Minibinder design against a ToxN/AbiQ family toxin

The target was a ToxN/AbiQ family toxin of a type III toxin-antitoxin system from Eubacteriales.

Target sequence: MSITCCYIKEQYFKEHSSFVKMLDPGNTAKQSHRSYLCLKITNDGNDYYLPLRNNLGADVRPYGRIGHSVPSASRSDAGLDYRYALIVNDSKYIEIPTTQKIPNKQWNKITADYNNIISEFTVYLSGFKKALKKNRINREALYRESSLINFTSELTS

Starting binder sequence: MSAKELYKKFIKFLKSEVKRFIKDYDPDLSYEIIKNVLKSLADRFKEYMKEDFSSKDVKKLEKDFDKKFKSLLKKLKKKF

Co-folded model of the target and the binder:
């Protein structure tokens, strides 16, 4: 099993400029330089991409259900943000670098915690799907700002 | 906030999460998935506490926490 980090090509963001709740909206160059953790969930069928961010907020380290803490040398609050996960089921949009570009400290933590990250995101996704089904997304802080709202057809199929 | 108060707050948080998982049961979330999430949270909290407090200050609290955490996992497992 290969744990993969990748970039999402600028073409993806240009072609999906109508998507809401995106990181760095309107800055496709910055969006395409962000590292994503590639993730699949058993019996789900979708390819998920979890962004690595420099600051998830201090509460993510002990209490965060919005992400997984992955501190860097300069950013103690860095981590993977489940709220801004993207579903990209067409591999033409995905760039897998020949060498991984994430700093070794962060990469080692991601790989060591990989099964936990899958479980945490599965729980986040379950909660998002329930909120979607009950029309509660806009009323729940955990889901209100999630980019997953762009992927309702993929999540309900 | 003292180490003792932070552990008490975290235990309260975990109890609330276990109650939520039991009340809002999702057949697609196995006991193992939920246990992994709770263990990940517990491990992260312990590492967080080691940054701000000496091992002397947290050792007894960790032992008490581990006992309560085991009890919470047992309660969760009974519902799944």
């Amino acid at each position: 099993m290969s744990i993969t980090c990748c970039y999402i090509k600028e073409q993806y963001f240009k072609e999906h400029s109508s998507f809401v709740k995106m990181l760095d909206p309107g800055n496709t160059a910055k969006q395409s330089h962000r590292s994503y953790l590639c993730l699949k969930i058993t019996n789900d069928g979708n390819d998920y991409y979890l962004p690595l961010r420099n600051n998830l907020g201090a509460d993510v380290r002990p209490y965060g259900r919005i992400g997984h803490s992955v501190p860097s040398a300069s950013r103690s609050d860095a981590g993977l943000d489940y709220r801004y996960a993207l579903i990209v089921n067409d591999s033409k949009y995905i760039e897998i670098p020949t060498t991984q570009k994430i700093p070794n400290k962060q990469w080692n933590k991601i790989t060591a915690d990989y099964n936990n990250i899958i479980s945490e995101f599965t729980v986040y996704l379950s909660g998002f799907k329930k909120a979607l089904k009950k029309n509660r997304i806009n009323r729940e802080a955990l889901y209100r700002e999630s980019s997953l709202i762009n992927f309702t057809s993929e999540l309900t199929s | 906030m003292s180490a003792k108060e932070l552990y008490k707050k975290f235990i309260k948080f975990l109890k609330s999460e276990v109650k939520r998982f039991i009340k809002d049961y999702d057949p697609d979330l196995s006991y193992e998935i939920i246990k992994n999430v709770l263990k990940s949270l517990a491990d992260r909290f312990k590492e967080y506490m080691k940054e701000d407090f000496s091992s002397k200050d947290v050792k007894k609290l960790e032992k008490d926490f581990d006992k309560k955490f085991k009890s919470l996992l047992k309660k969760l497992k009974k519902k799944f």

All structures and binding outcomes here were computed, and none was checked by experiment.

1. When F13->I and Y25->T were introduced into the starting design, the first template, predicted binding weakened. In binder helix 1, F13 had rested against target Y63, whereas I13 found no lasting partner. Loop residue T25 gained a backbone hydrogen bond to target K130. Losing the aromatic contact may have outweighed that gain, though neither replacement was tested alone.

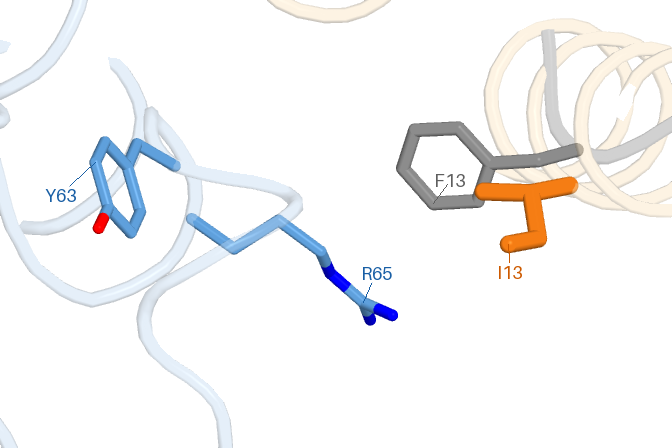
F13->I beside target Y63 and R65, with the old side chain in gray, the new one in orange and target residues in blue. Dashes in these pictures mark polar contacts in a single prediction; a bond that most other predictions lack is treated as absent in the text.

2. The mutant carrying K9->L and L29->N was predicted to bind far less strongly than the template, and could not be placed reliably on the target. Binder K9 had only grazed target Y63, but L29, in the loop, had nestled against T122, V123 and S126 of a target helix. Making that hydrophobic contact polar was the likelier cause.

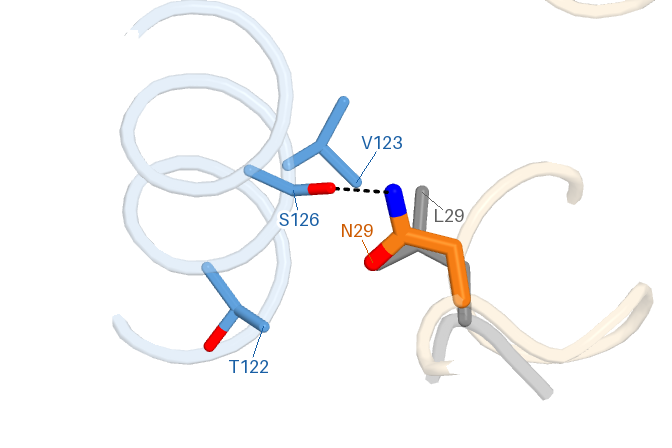
L29->N with target T122, V123 and S126.

3. As for R44->Q, in helix 2, the binder ended up with worse predicted binding. Arginine had formed a salt bridge with target E120, while the shorter, neutral glutamine merely brushed target P62 and Y63, apparently offering little in exchange.

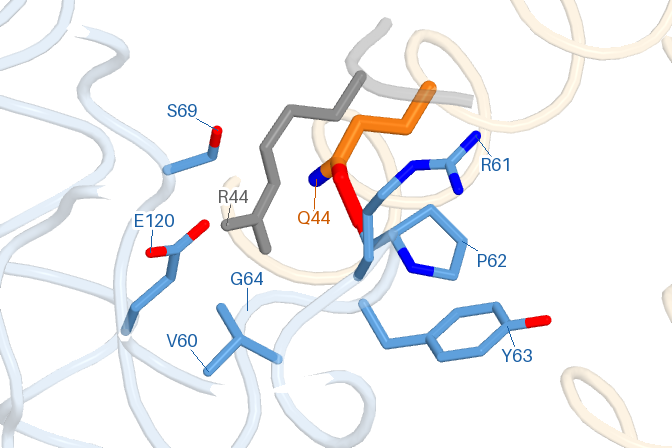
R44->Q with target V60 through G64, S69 and E120.

4. The L29->S mutant was modelled as a far worse binder than the template, with no dependable binding arrangement. Small, polar serine presumably could not cover target T122, V123 and S126 as leucine had. A change at this loop position was thus enough on its own to undo the predicted complex.

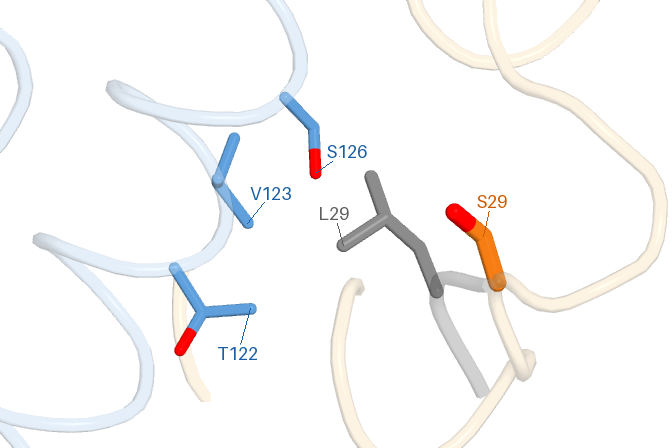
L29->S with target T122, V123 and S126.

5. With D26->Q and V37->W in place, the binder fell far below the template in predicted binding, and its position on the target became uncertain. Loop residue D26 had hydrogen-bonded to target S126, and V37 in helix 2 had sat against target S119, E120 and V123. Tryptophan was probably too bulky there, although the loop replacement may also have contributed.

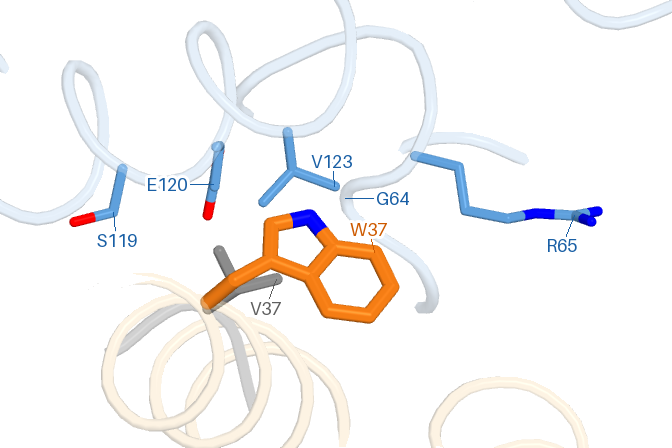
V37->W with target G64, R65, S119, E120 and V123.

6. The binder bearing F10->M and I33->L was predicted to hold the target less well than the template. M10 in helix 1 kept the contact with target Y63, but L33 in helix 2 only skimmed target S119, where isoleucine had packed. Despite new contacts elsewhere, binder L29 lost its hold on target T122 and V123, suggesting that isoleucine's shape helped seat the adjoining loop. The two replacements were not separated.

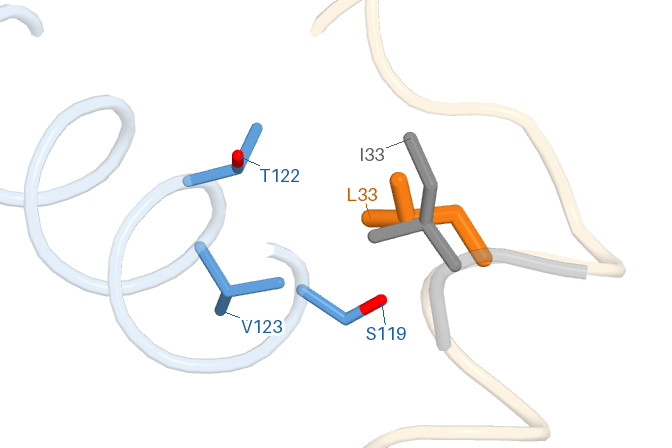
I33->L with target S119, T122 and V123.

7. When L41->Y and D43->K were introduced into helix 2, predicted binding improved, and this mutant became the template. Binder D43 had lacked a steady partner, whereas K43 formed a salt bridge with target D113, a plausible benefit of reversing the charge. Y41, like leucine, made only glancing contact with the target loop around G64. Binder I33 also gained target T122, and binder R44 reached target R61 and the V60 backbone. Neither replacement could be credited alone.

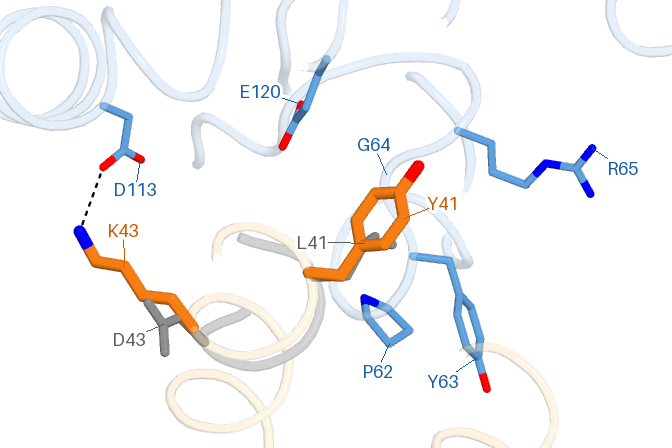
L41->Y and D43->K with target P62 through R65, D113 and E120.

8. The mutant combining K9->L and Y41->E was predicted to bind much less strongly than the template, and yielded no trustworthy complex. Both old side chains had touched the target loop only lightly, so lost contacts explained little. Glutamate may have been repelled by nearby target E120, but K9->L was never tested alone and could not be ruled out.

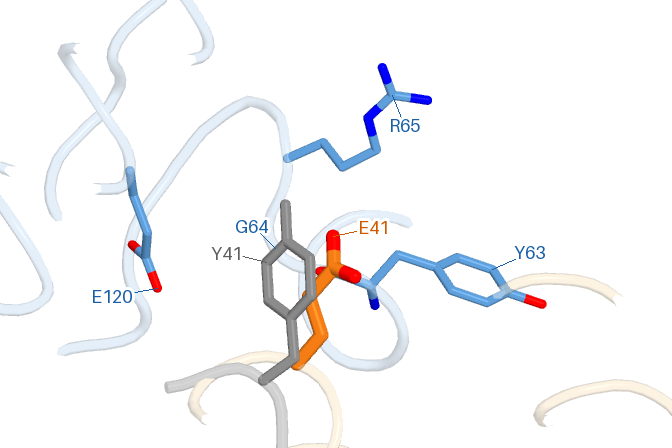
Y41->E with target Y63, G64, R65 and E120.

9. As for Y41->Q, the binder came out worse in predicted binding. Glutamine hydrogen-bonded to the backbone of target Y63, and binder N36 to target S119, while binder R44 lost its bond to the target V60 backbone. The new bonds apparently did not repay that loss or the removal of the aromatic ring.

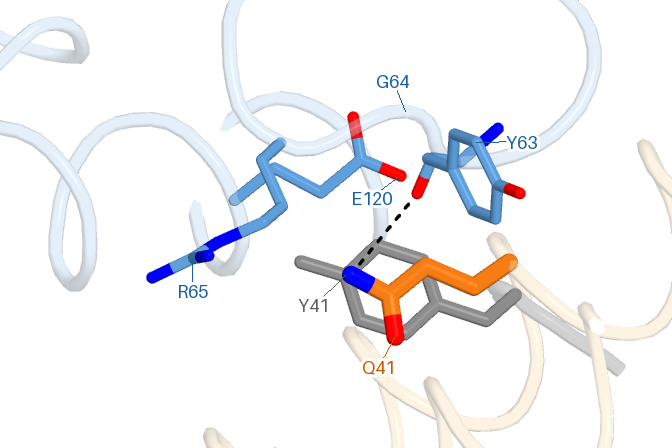
Y41->Q with target Y63, G64, R65 and E120.

10. The mutant with S40->H and E51->D, both in helix 2, was computed to be a far worse binder than the template. H40 touched target H68 and exchanged serine's hydrogen bond to target E120 for one to N116. D51, a carbon shorter than glutamate, lost the salt bridge to target R61. The bridge from binder K43 to target D113 also disappeared, along with some packing on target T122 and V123. Crowding by histidine, aspartate's short reach or both could have been responsible.

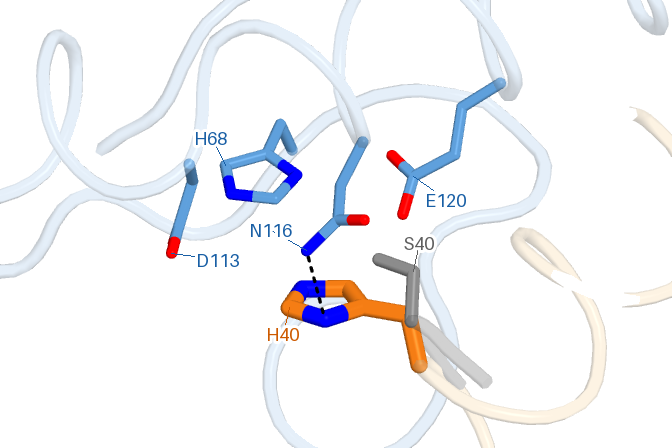
S40->H with target H68, D113, N116 and E120.

11. With R44->K in place, the binder was predicted to underperform the template. Arginine had bridged to target E120, bonded to the V60 backbone and lain against R61 and P62. Lysine instead settled on target H68, close to the like charge of target K109. Positive charge alone seemed insufficient without arginine's reach and hydrogen-bonding geometry.

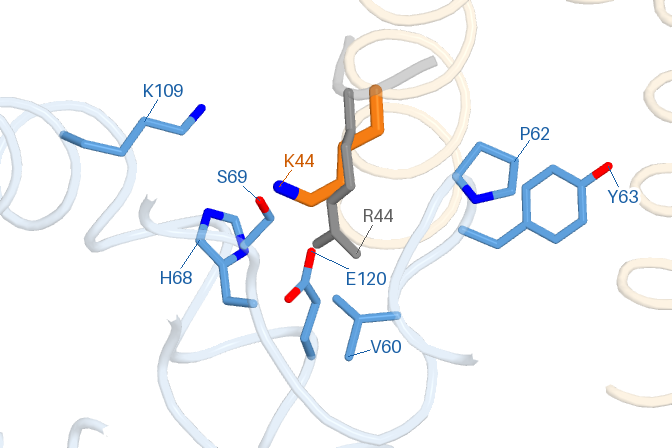
R44->K with target V60, P62, H68, K109 and E120.

12. The binder bearing F10->M and N36->Y was expected to stick less well than the template. M10 again kept contact with target Y63. In helix 2, where asparagine had made little contact, Y36 spread over target N115, N116 and S119 and hydrogen-bonded to N116. However, binder L29 and I33 both lost target T122, and I33 also lost target S119. Tyrosine may have displaced this packing, though the methionine's share was unknown.

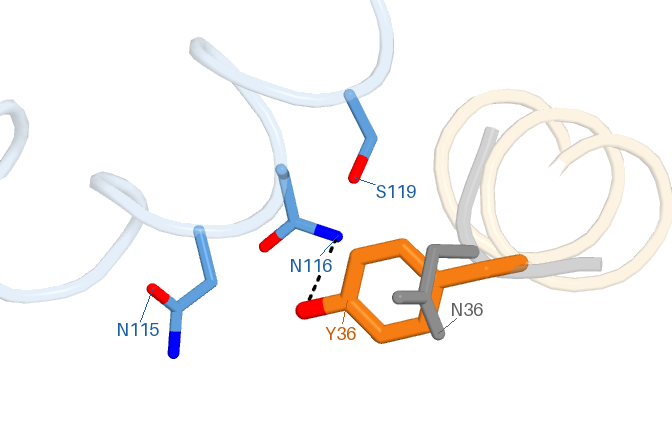
N36->Y with target N115, N116 and S119.

13. When V37->A was introduced, predicted binding improved, and the mutant became the template. Alanine still touched target S119 and V123 but no longer E120, while binder Y41, a helical turn away, now lay against target Y63, R65 and E120. The smaller side chain probably let the ring settle in. This gain came even though binder R44 lost its salt bridge to target E120 and its contacts with target V60 and P62.

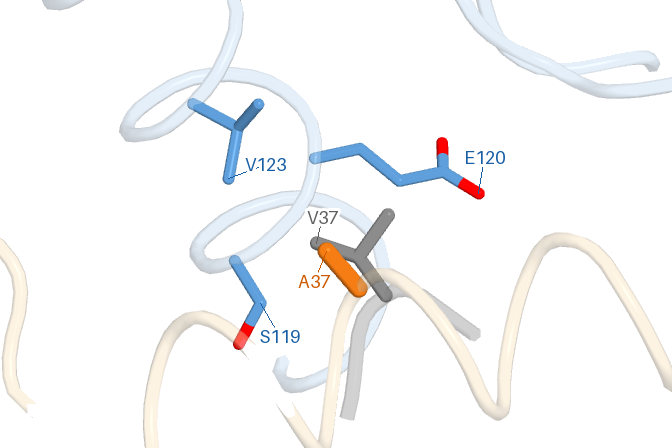
V37->A with target S119, E120 and V123.

14. The mutant carrying Y41->Q and D52->K was predicted to bind less strongly than the template. Binder position 52, in helix 2, had no steady partner with either charge. Q41 traded tyrosine's broad contact with target Y63, G64, R65 and E120 for a hydrogen bond to the Y63 backbone. Binder R44 recovered its bridge to target E120, but losing the ring probably mattered more, consistent with mutant 9.

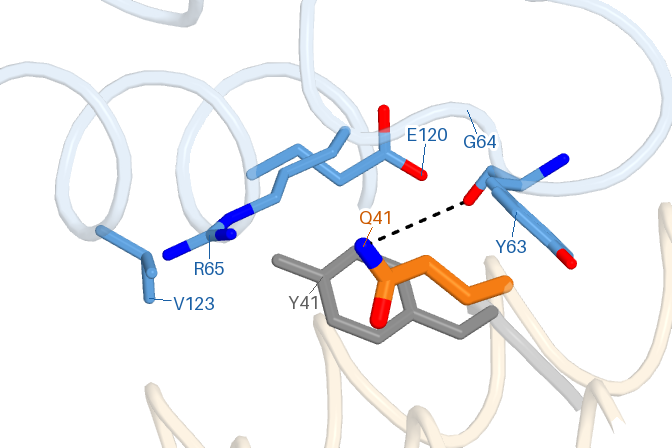
Y41->Q with target Y63, G64, R65, E120 and V123.

15. As for L29->M, the binder ended up with weaker computed binding. Methionine touched the same target residues as leucine, T122, V123 and S126, so local contacts did not explain the result. Farther away, amid other gains and losses, binder Y41 slipped off target Y63 and R65, perhaps reflecting a shift of the whole binder.

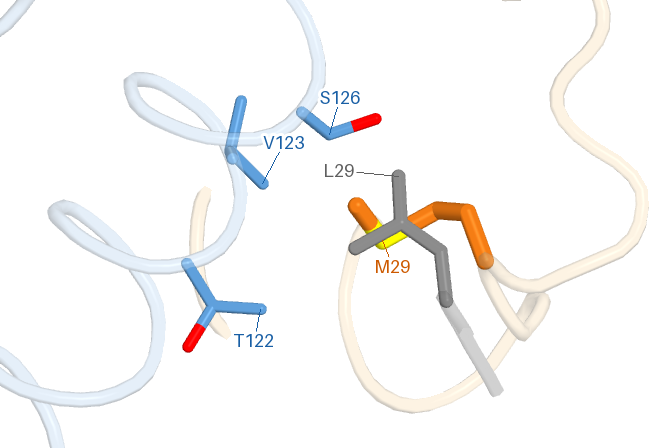
L29->M with target T122, V123 and S126.

16. The mutant with F10->V and R44->N was a better predicted binder than the template and replaced it. V10 touched target P62 as well as Y63, and binder L6 joined it on P62. Binder R44 had bonded to the backbone of target R61 while sitting near that residue's positive charge. Neutral N44 instead lay against target P62 and Y63 and hydrogen-bonded to the Y63 backbone and to E120. Binder E47 gained a salt bridge to target K109, though binder L29 and Y41 lost some packing. Asparagine may have fitted between the target's loop and helix as glutamine had not in an earlier template, but its effect was not separated from valine's.

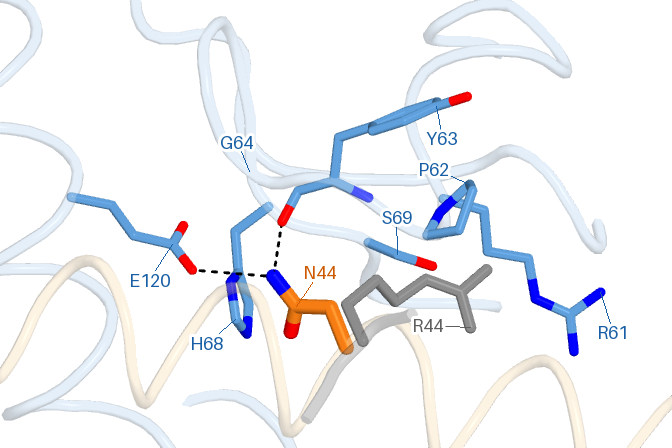
R44->N with target R61 through G64, H68, S69 and E120.

Mutant 16 was the best design overall. It carried F10->V, V37->A, L41->Y, D43->K and R44->N, had a confidently modelled interface, and was predicted to bind far better than the starting design.

Final binder sequence: MSAKELYKKVIKFLKSEVKRFIKDYDPDLSYEIIKNALKSYAKNFKEYMKEDFSSKDVKKLEKDFDKKFKSLLKKLKKKF

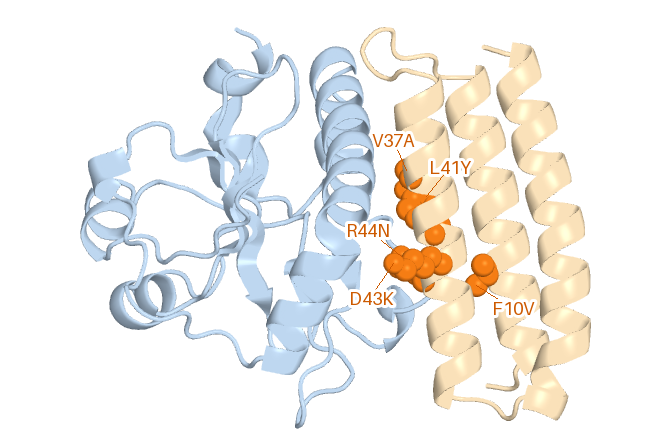
The final complex, with the target in pale blue, the binder in pale orange and side chains that differ from the start as orange spheres.

The predictions favored a binder that covered both the target's R61 to R65 loop and its helical surface from K109 to K130. Against the loop, the best binder placed hydrophobic L6, V10, F13 and Y48, with acidic E17 paired to target R65, and E51 and D52 to target R61. At the center, the predictions favored small A37 and aromatic Y41, accompanied by compact, polar S40 and N44 bonding to target E120. Along the helix, they favored leucine at binder position 29, with I33 on target T122, D26 bonded to target S126, and K43 and E47 complementing target D113 and K109.

The clearest things to avoid in the binder were serine or even methionine at 29, glutamine at 41, and glutamine or lysine at 44. Paired replacements also cautioned, less directly, against bulk at 36, 37 or 40, an acid at 41, a shorter acid at 51 and removal of the F13 ring. Extra contacts often brought no predicted benefit when they came at the expense of existing packing.